# Reading an antibody interface on an antitoxin domain

The surface this antibody Fv covers is a patchwork of helices and loops, including the target's C-terminal tail, where nonpolar side chains lie beside positively charged ones. The target is an antitoxin Xre/MbcA/ParS-like toxin-binding domain-containing protein from Gammaproteobacteria. All structures and binding effects here are computed, and none is measured.

Target sequence: MDIETWNKYVDCFRKEFDSCDFKDELINVCGGYDDVACAVFFHTRSNAIKWMNSKLPALENKIPRQEIDNGNIISVRKVILRMPC

Starting antibody: VH: EVQLVQSGAEVKKPGASVKVSCKASGYTPLFSIDHWVRQAPGQGLEWIGGINAEKGVIKYRQKFQGRVTMTADTSTSTVYMELSSLRSEDTAVYYCARQEYDLFYGPTTVVLDVWGQGTLVTVSS VL: DVQVTQSPSSLSASVGDRVTITCRSSQSLVDDDGDKWLSWYLHKPGKAPQLLIYEASNRASGVPDRFSGSGSGTDFTLTISSLQPEDFATYYCMQGYEYPLTFGQGTKVEIK

Computed backbone of the complex, before any changes:
């Protein structure tokens, strides 16, 4: 999956991200990646920070925040892309 | 323990519209997508579309695009399907069916866990 | 669109018989994580459809052990090991891999 396709996907959610009351905190939890923060908020709403800090079976029981810190942001983006709309 | 209760049977003339409701009761901590599936007499099951009320996402099968509208009222846990420009071939039992999913297990396959009792819509001249 | 085709369209069987129904998809229903996006439903006239098998092989809650599912890729099977009187119904497979969701045409299981 290339970054252009990801960015077009995320652009669908950017307007709704303006409604996030904890936007800055979520961006920080996402390692400063506002594209990830935007998409996670769309899918998880008030659970976004908890989601970023939880072990996820779809991410081989790894924690998304830690995966971003370890340079594995592509794996996190892939999990997000597969979440039910 | 979740139950889906649908509105009662309808008899309509060709060209009219019908709006079927589906109310969820019981407790579930999961997020959900509510789907509509119909079965015409002597036919199999046909998916019409689905609505994710929490995310505001709606998908329709192409053949119904322009004739179907799905809406939700989250305050009453009710989803609606309205089908317009009715034809005799729209005579069917219409079911709502719920796909539940868990945010913390990542993507899940689409499964219709819970079904409403069905609503017969009869279109006759 | 992904098409799923069931075989047979109908069958007659006696109580105690082993029944096998197949579902074939026009493309693989297995994703990159190995999850299988195929489910099976039971439908009796006048009743709501009922989930039997999810993710190809997992029984839904309350579904008796005589129901089992198997398969991968494009070929999937529902097996009823010993048919009971309450099992006379129409059975559907459904793919959830991509929209639109599509059902097989159904398999009617009738008493012999």
């Amino acid at each position: 999956m290339d970054i252009e396709t990801w960015n077009k996907y995320v652009d669908c959610f950017r307007k709704e991200f303006d409604s996030c009351d904890f936007k800055d905190e979520l961006i920080n939890v996402c390692g400063g990646y506002d594209d990830v923060a935007c998409a996670v908020f769309f899918h998880t709403r008030s659970n976004a920070i908890k989601w970023m800090n939880s072990k996820l079976p779809a991410l081989e029981n790894k924690i998304p925040r830690q995966e971003i810190d370890n340079g594995n942001i592509i794996s996190v983006r892939k999990v997000i892309l597969r979440m039910p709309c | 323990e979740v139950q889906l209760v649908q509105s009662g049977a309808e008899v309509k003339k060709p060209g009219a519209s019908v709006k079927v409701s589906c109310k969820a009761s019981g407790y579930t901590p999961l997020f959900s997508i509510d789907h509509w599936v119909r079965q015409a007499p002597g036919q199999g099951l046909e998916w019409i579309g689905g609505i994710n009320a929490e995310k505001g996402v709606i998908k329709y099968r192409q053949k119904f695009q322009g004739r179907v509208t799905m809406t939700a009222d989250t305050s009453t846990s009710t989803v609606y399907m309205e089908l317009s420009s009715l034809r005799s071939e729209d005579t069917a039992v219409y079911y709502c069916a719920r796909q539940e999913y868990d945010l913390f297990y990542g993507p899940t396959t689409v499964v219709l866990d819970v079904w409403g009792q069905g609503t017969l819509v009869t279109v006759s001249s | 669109d992904v098409q799923v085709t069931q075989s047979p369209s109908s069958l007659s069987a006696s109580v105690g018989d082993r029944v096998t129904i197949t579902c074939r998809s026009s493309q693989s229903l297995v994703d990159d994580d190995g999850d299988k996006w195929l489910s099976w439903y039971l439908h009796k006239p006048g009743k709501a459809p009922q989930l039997l098998i999810y993710e190809a092989s997992n029984r839904a809650s309350g579904v008796p052990d005589r129901f089992s599912g198997s398969g991968s890729g494009t070929d999937f099977t529902l097996t009823i090991s010993s048919l009971q009187p309450e099992d006379f119904a129409t059975y559907y497979c459904m793919q959830g891999y991509e929209y639109p969701l599509t059902f097989g045409q159904g398999t009617k299981v009738e008493i012999k």

Numbering runs sequentially along each chain, without an antibody numbering scheme. Antibody residues are marked heavy-chain or light-chain, and unmarked residues belong to the target. Each round edits the parent sequence, meaning the best design so far.

## CDR-L1 and CDR-H3 around R82

Round 1. What does light-chain D33->W do, replacing a small acid in CDR-L1 with a large aromatic?

Result: It is predicted to be tolerated, and the parent sequence stays. A salt bridge to R82 gives way to packing against K78, V79 and R82 and a hydrogen bond to the A58 backbone, apparently an even trade.

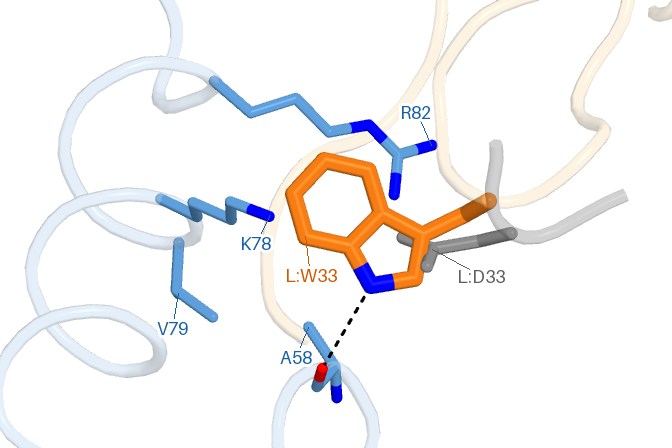
Light-chain D33->W near A58, K78, V79 and R82, with the old side chain gray, the new one orange and target residues blue. Dashes in these pictures mark polar contacts in a single prediction; the description keeps to bonds found in a majority of the models.

Round 2. How does heavy-chain P107->D, an acid in CDR-H3, fare?

Result: It scores level with the parent sequence and is dropped. Aspartate lies against R82 as proline does, without forming a salt bridge. A new backbone hydrogen bond between heavy-chain Y105 and A58 brings no net gain.

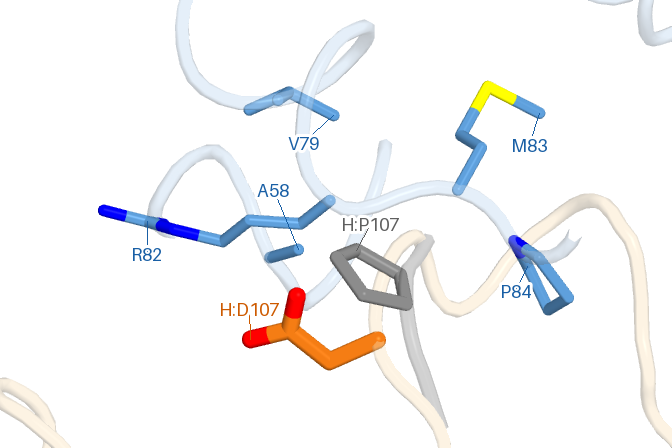
Heavy-chain P107->D near A58, V79 and R82.

Round 3. What follows from reversing a CDR-L1 charge with light-chain D31->K?

Result: Predicted binding is about the same, so aspartate stays. Lysine gives up the salt bridge and packing with R82, while light-chain D33 gains packing there and may compensate.

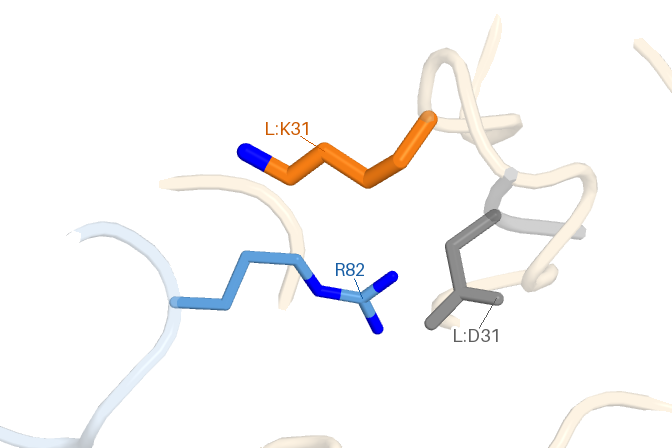
Light-chain D31->K shown with R82.

Round 4. Does lengthening an acid, light-chain D33->E, matter?

Result: The edit is computed to be neutral and is not kept. Glutamate touches R82 without the salt bridge, which light-chain D35 now supplies. This loop's acids seem able to substitute for one another.

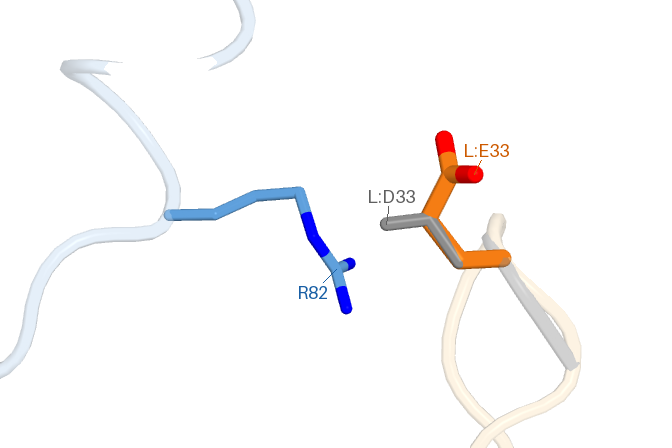
Light-chain D33->E beside R82, with the old binder laid onto the new pose.

## CDR-H3 and its neighboring loops

Round 5. What happens when heavy-chain L103->I moves a side-chain branch in CDR-H3?

Result: The variant is a better predicted binder and becomes the parent sequence. Isoleucine keeps the T44 contact and the backbone hydrogen bond to W51, and also reaches N47 and M83. Branching nearer the backbone probably fits this spot more closely. Elsewhere, heavy-chain K55 meets C85 and light-chain D35 pairs with R82.

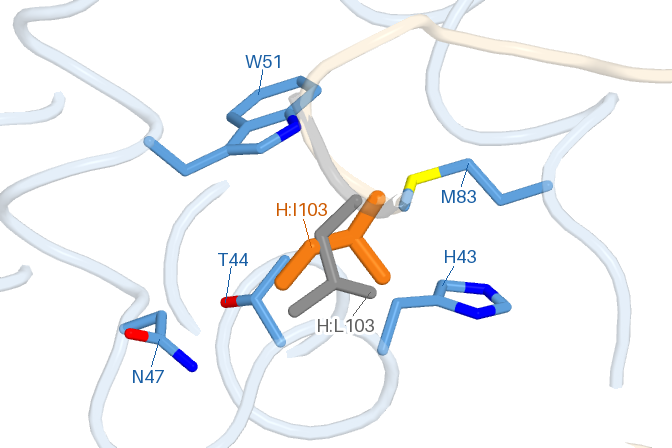
Heavy-chain L103->I among T44, N47, W51 and M83.

Round 6. How do heavy-chain Y101->A in CDR-H3 and light-chain W37->Q in CDR-L1 fare together?

Result: Predicted binding is far weaker, and both are discarded. In the parent sequence, the tyrosine rests on P84, while the tryptophan has no lasting target contact. The variant cannot be placed reliably. Lost ring-on-proline packing or lost support for the loops could be responsible.

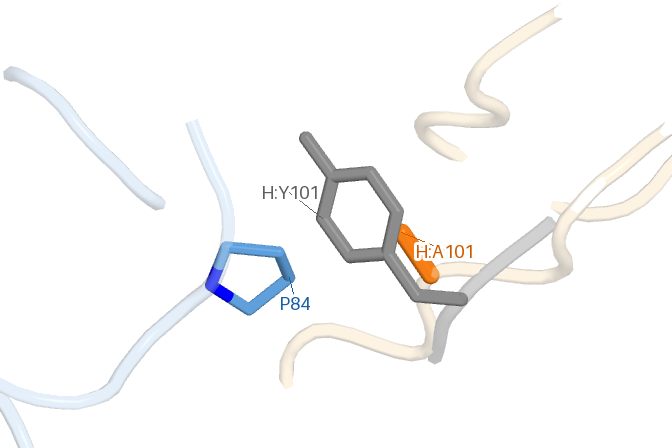
Heavy-chain Y101->A shown with P84.

Round 7. What about heavy-chain N52->V in CDR-H2 with heavy-chain P107->Q?

Result: The pair is computed to be unfavorable and is dropped. Valine cannot make asparagine's hydrogen bond to the C85 backbone and hardly reaches that residue. Glutamine adds a hydrogen bond to R82 but lacks proline's A58 contact, and heavy-chain F104 leaves N47. The loss at C85 is a plausible cause, though it is not isolated.

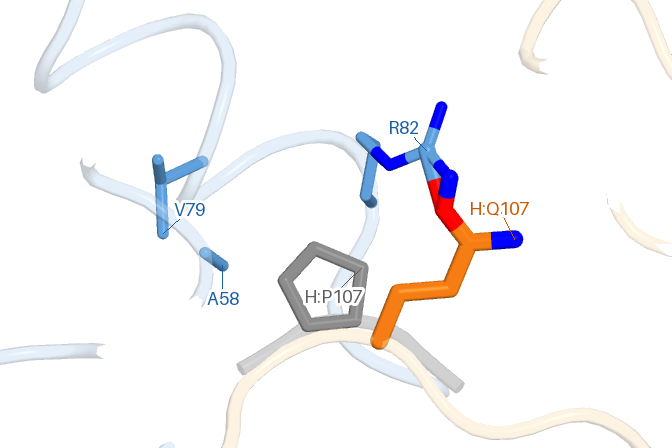
Heavy-chain P107->Q near A58, V79 and R82.

Round 8. Where does heavy-chain Y105->G in CDR-H3, combined with light-chain D31->Q, rank?

Result: It scores above the parent sequence, and both edits carry forward. Tyrosine's packing on P57 shrinks to a faint touch of P57 and A58, and glutamine only grazes R82, losing the salt bridge. These contacts do not explain the gain.

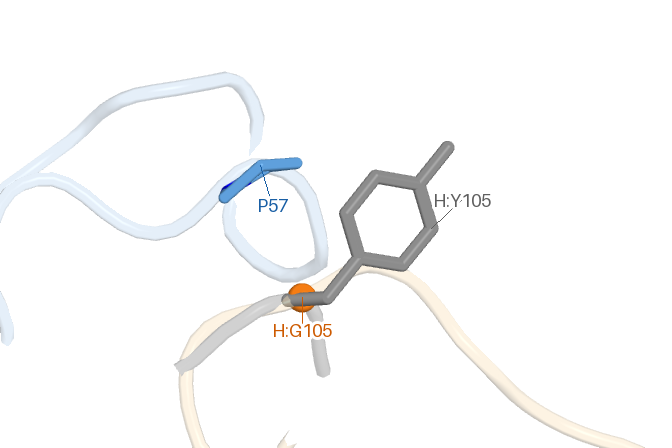
Heavy-chain Y105->G beside P57.

Round 9. What does a ring do at the new glutamine, through light-chain Q31->Y?

Result: It is predicted to be tolerated, without benefit, so glutamine stays. Tyrosine makes fuller contact with R82, which suggests that packing from this position counts for little.

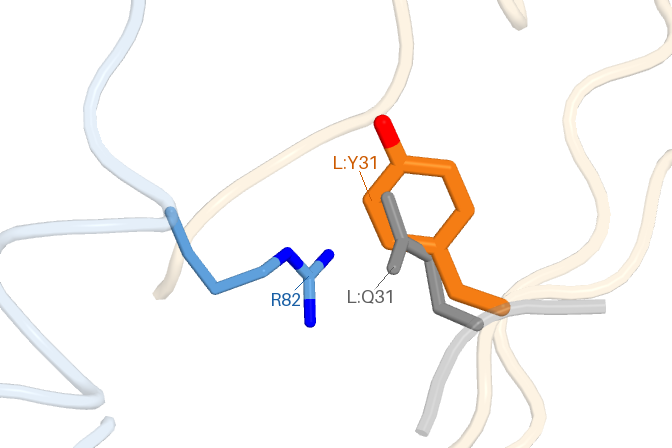
Light-chain Q31->Y beside R82.

Round 10. How does CDR-H3 respond to the larger side chains of heavy-chain I103->Y and heavy-chain F104->W?

Result: The variant is a far poorer predicted binder and is set aside. The isoleucine ordinarily meets T44, N47 and M83, and the phenylalanine meets N47, K50, W51 and S54. With both enlarged, no dependable pose emerges, possibly because of crowding.

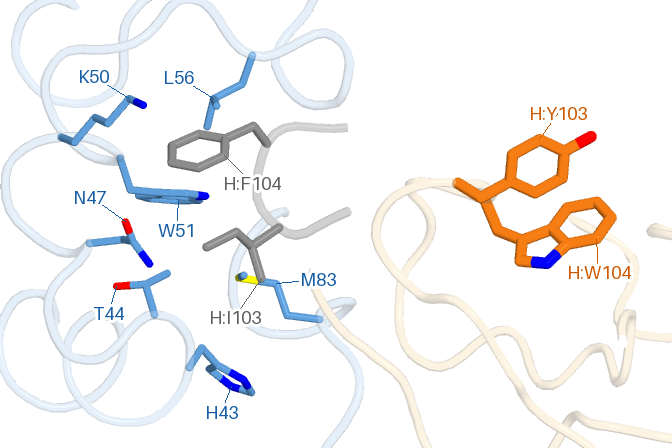
Heavy-chain I103->Y and heavy-chain F104->W near T44, K50, W51 and M83, with the variant laid onto the earlier design's pose.

Round 11. How does light-chain D33->W behave on the current parent sequence?

Result: Predicted binding is again about equal, and aspartate remains. Packing against K78 and R82 seems to offset the lost R82 salt bridge.

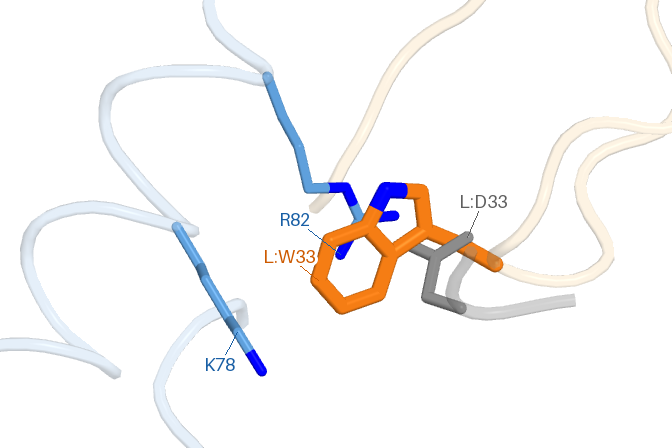
Light-chain D33->W beside K78 and R82.

Round 12. What comes of trimming one carbon with heavy-chain I103->V?

Result: The variant scores alongside the parent sequence, which keeps isoleucine. Valine holds T44, M83 and the backbone hydrogen bond, exchanging packing on N47 for W51. Both residues branch at the beta carbon, supporting the idea that this shape suits the site.

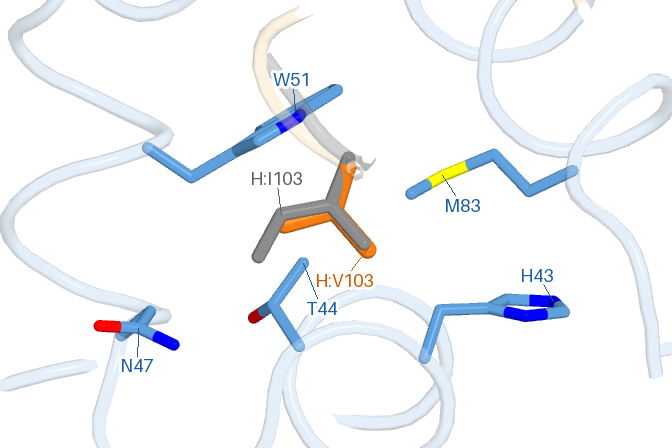
Heavy-chain I103->V among T44, N47, W51 and M83.

## The surface from W51 and A58 to the target's tail

Round 13. What is the effect of heavy-chain T108->W in CDR-H3?

Result: Predicted binding is far stronger, and the edit joins the parent sequence. Threonine only brushes R82 and P84, whereas tryptophan spreads across A58, V79, R82, M83 and P84. Its broad ring likely buries a mostly nonpolar patch. Nearby, heavy-chain I103 gains packing on W51 and heavy-chain G105 forms a backbone hydrogen bond with A58, while heavy-chain P107 leaves A58.

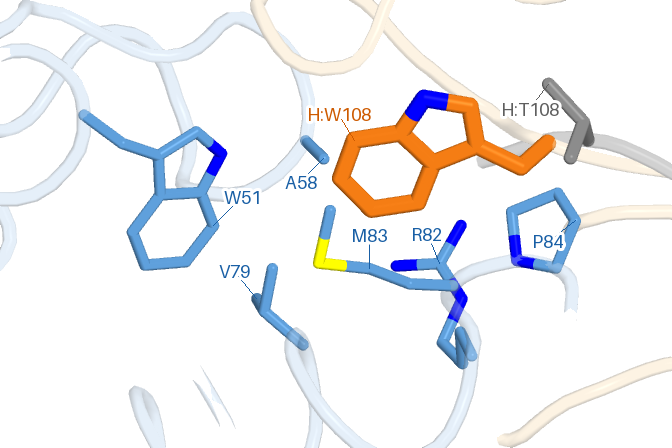
Heavy-chain T108->W with A58, V79, R82, M83 and P84.

Round 14. How does an aliphatic side chain compare with a ring in heavy-chain F104->L?

Result: The edit is predicted to be damaging, so phenylalanine stays. Leucine retains K50 and W51 but misses N47 and S54, and heavy-chain I103 loses its W51 packing. Hydrophobicity alone seems insufficient without the ring's reach.

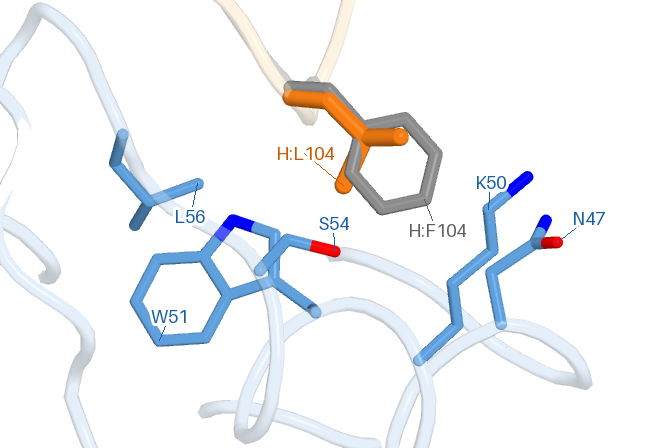
Heavy-chain F104->L near N47, K50, W51 and S54.

Round 15. What happens when heavy-chain G105->Y accompanies light-chain D33->W?

Result: The pair is predicted to be advantageous, and both enter the parent sequence. Tyrosine regains P57 in place of glycine's backbone bond to A58. Tryptophan lies on R82 without aspartate's salt bridge, and heavy-chain F104 shifts from N47 to L56. Neither edit earns sole credit. Given rounds 1, 8 and 11, their value may depend on the surrounding sequence.

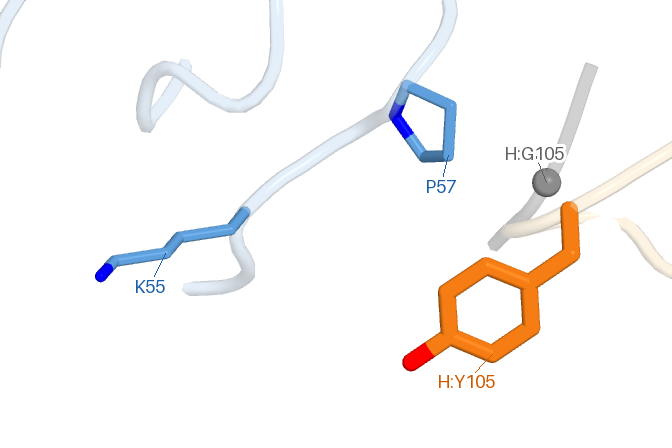
Heavy-chain G105->Y near the target's K55 and P57.

## Heavy-chain contacts from H43 to P84

Round 16. What does heavy-chain I103->Y do by itself?

Result: It scores far below the parent sequence and is discarded. Tyrosine keeps T44, M83 and the backbone bond to W51, and adds packing and a hydrogen bond at H43, but loses packing on N47 and W51. The long ring probably fits poorly where compact side chains sit well, despite its new contacts.

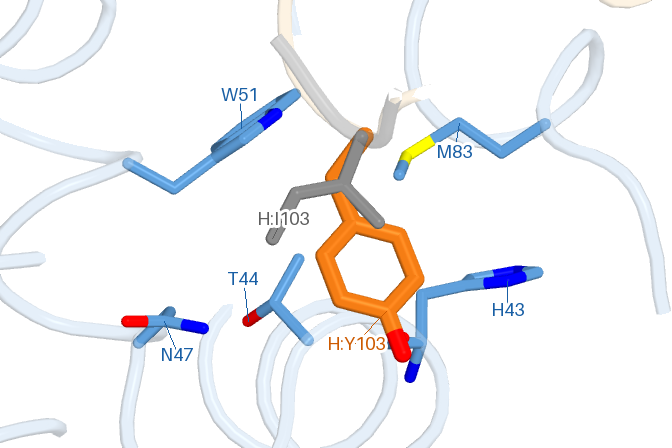
Heavy-chain I103->Y among H43, T44, N47, W51 and M83.

Round 17. Does ring size matter in heavy-chain W108->F?

Result: Predicted binding is weaker, and tryptophan is retained. Phenylalanine still covers R82, M83 and P84 but no longer A58 or V79, suggesting that spanning the patch takes the larger ring.

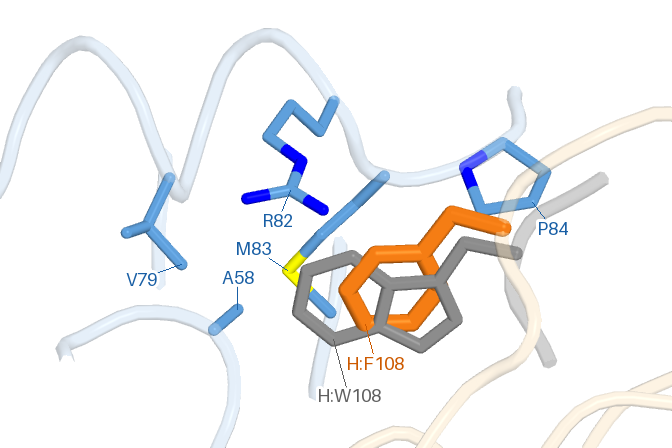
Heavy-chain W108->F with A58, V79, R82, M83 and P84.

Round 18. How do heavy-chain E54->D in CDR-H2 and heavy-chain Y101->L perform together?

Result: They are computed to be strongly unfavorable, and neither is kept. Leucine still contacts P84, but aspartate loses glutamate's backbone hydrogen bond to R45. Heavy-chain N52 loses packing on C85, heavy-chain K55 trades its H43 backbone bond for C85 contact, and heavy-chain F104 leaves L56. CDR-H2 may be shifting, though either edit could be the cause.

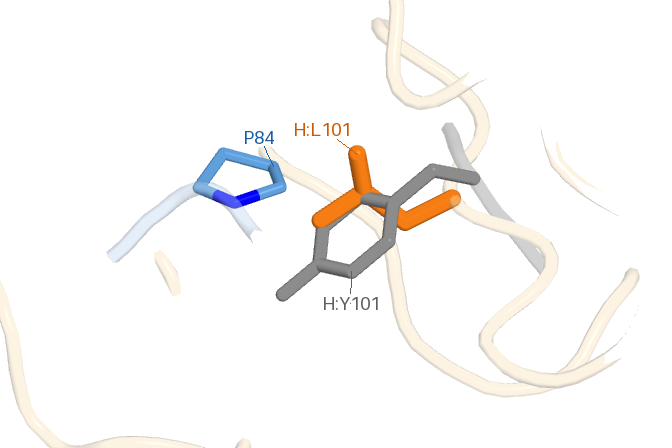
Heavy-chain Y101->L beside P84.

## The whole interface

The best design comes from round 15 and is a far better predicted binder than the start, with a confidently modelled interface. Its net edits are heavy-chain L103->I, heavy-chain T108->W, light-chain D31->Q and light-chain D33->W.

Final antibody: VH: EVQLVQSGAEVKKPGASVKVSCKASGYTPLFSIDHWVRQAPGQGLEWIGGINAEKGVIKYRQKFQGRVTMTADTSTSTVYMELSSLRSEDTAVYYCARQEYDIFYGPWTVVLDVWGQGTLVTVSS VL: DVQVTQSPSSLSASVGDRVTITCRSSQSLVQDWGDKWLSWYLHKPGKAPQLLIYEASNRASGVPDRFSGSGSGTDFTLTISSLQPEDFATYYCMQGYEYPLTFGQGTKVEIK

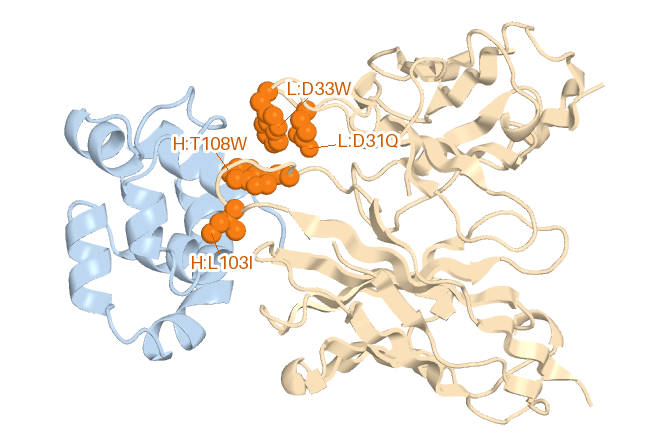
The final complex, with the target pale blue, the binder pale orange and side chains that differ from the start as orange spheres.

The predictions favor an interface carried by CDR-H3. Heavy-chain 108 does best with tryptophan spanning A58, V79 and R82 through P84. Heavy-chain 103 prefers a compact, beta-branched isoleucine or valine against T44 and M83, and heavy-chain 104 prefers phenylalanine to leucine over K50 and W51. Light-chain 31 and 33 accept varied chemistry, and neither needs a salt bridge to R82.

The predictions also favor keeping heavy-chain Y101 on P84 and the hydrogen bonds from heavy-chain N52 to C85 and heavy-chain E54 to R45, although that evidence comes only from paired edits. They argue most directly against tyrosine at heavy-chain 103 and against shrinking the aromatics at heavy-chain 104 and 108.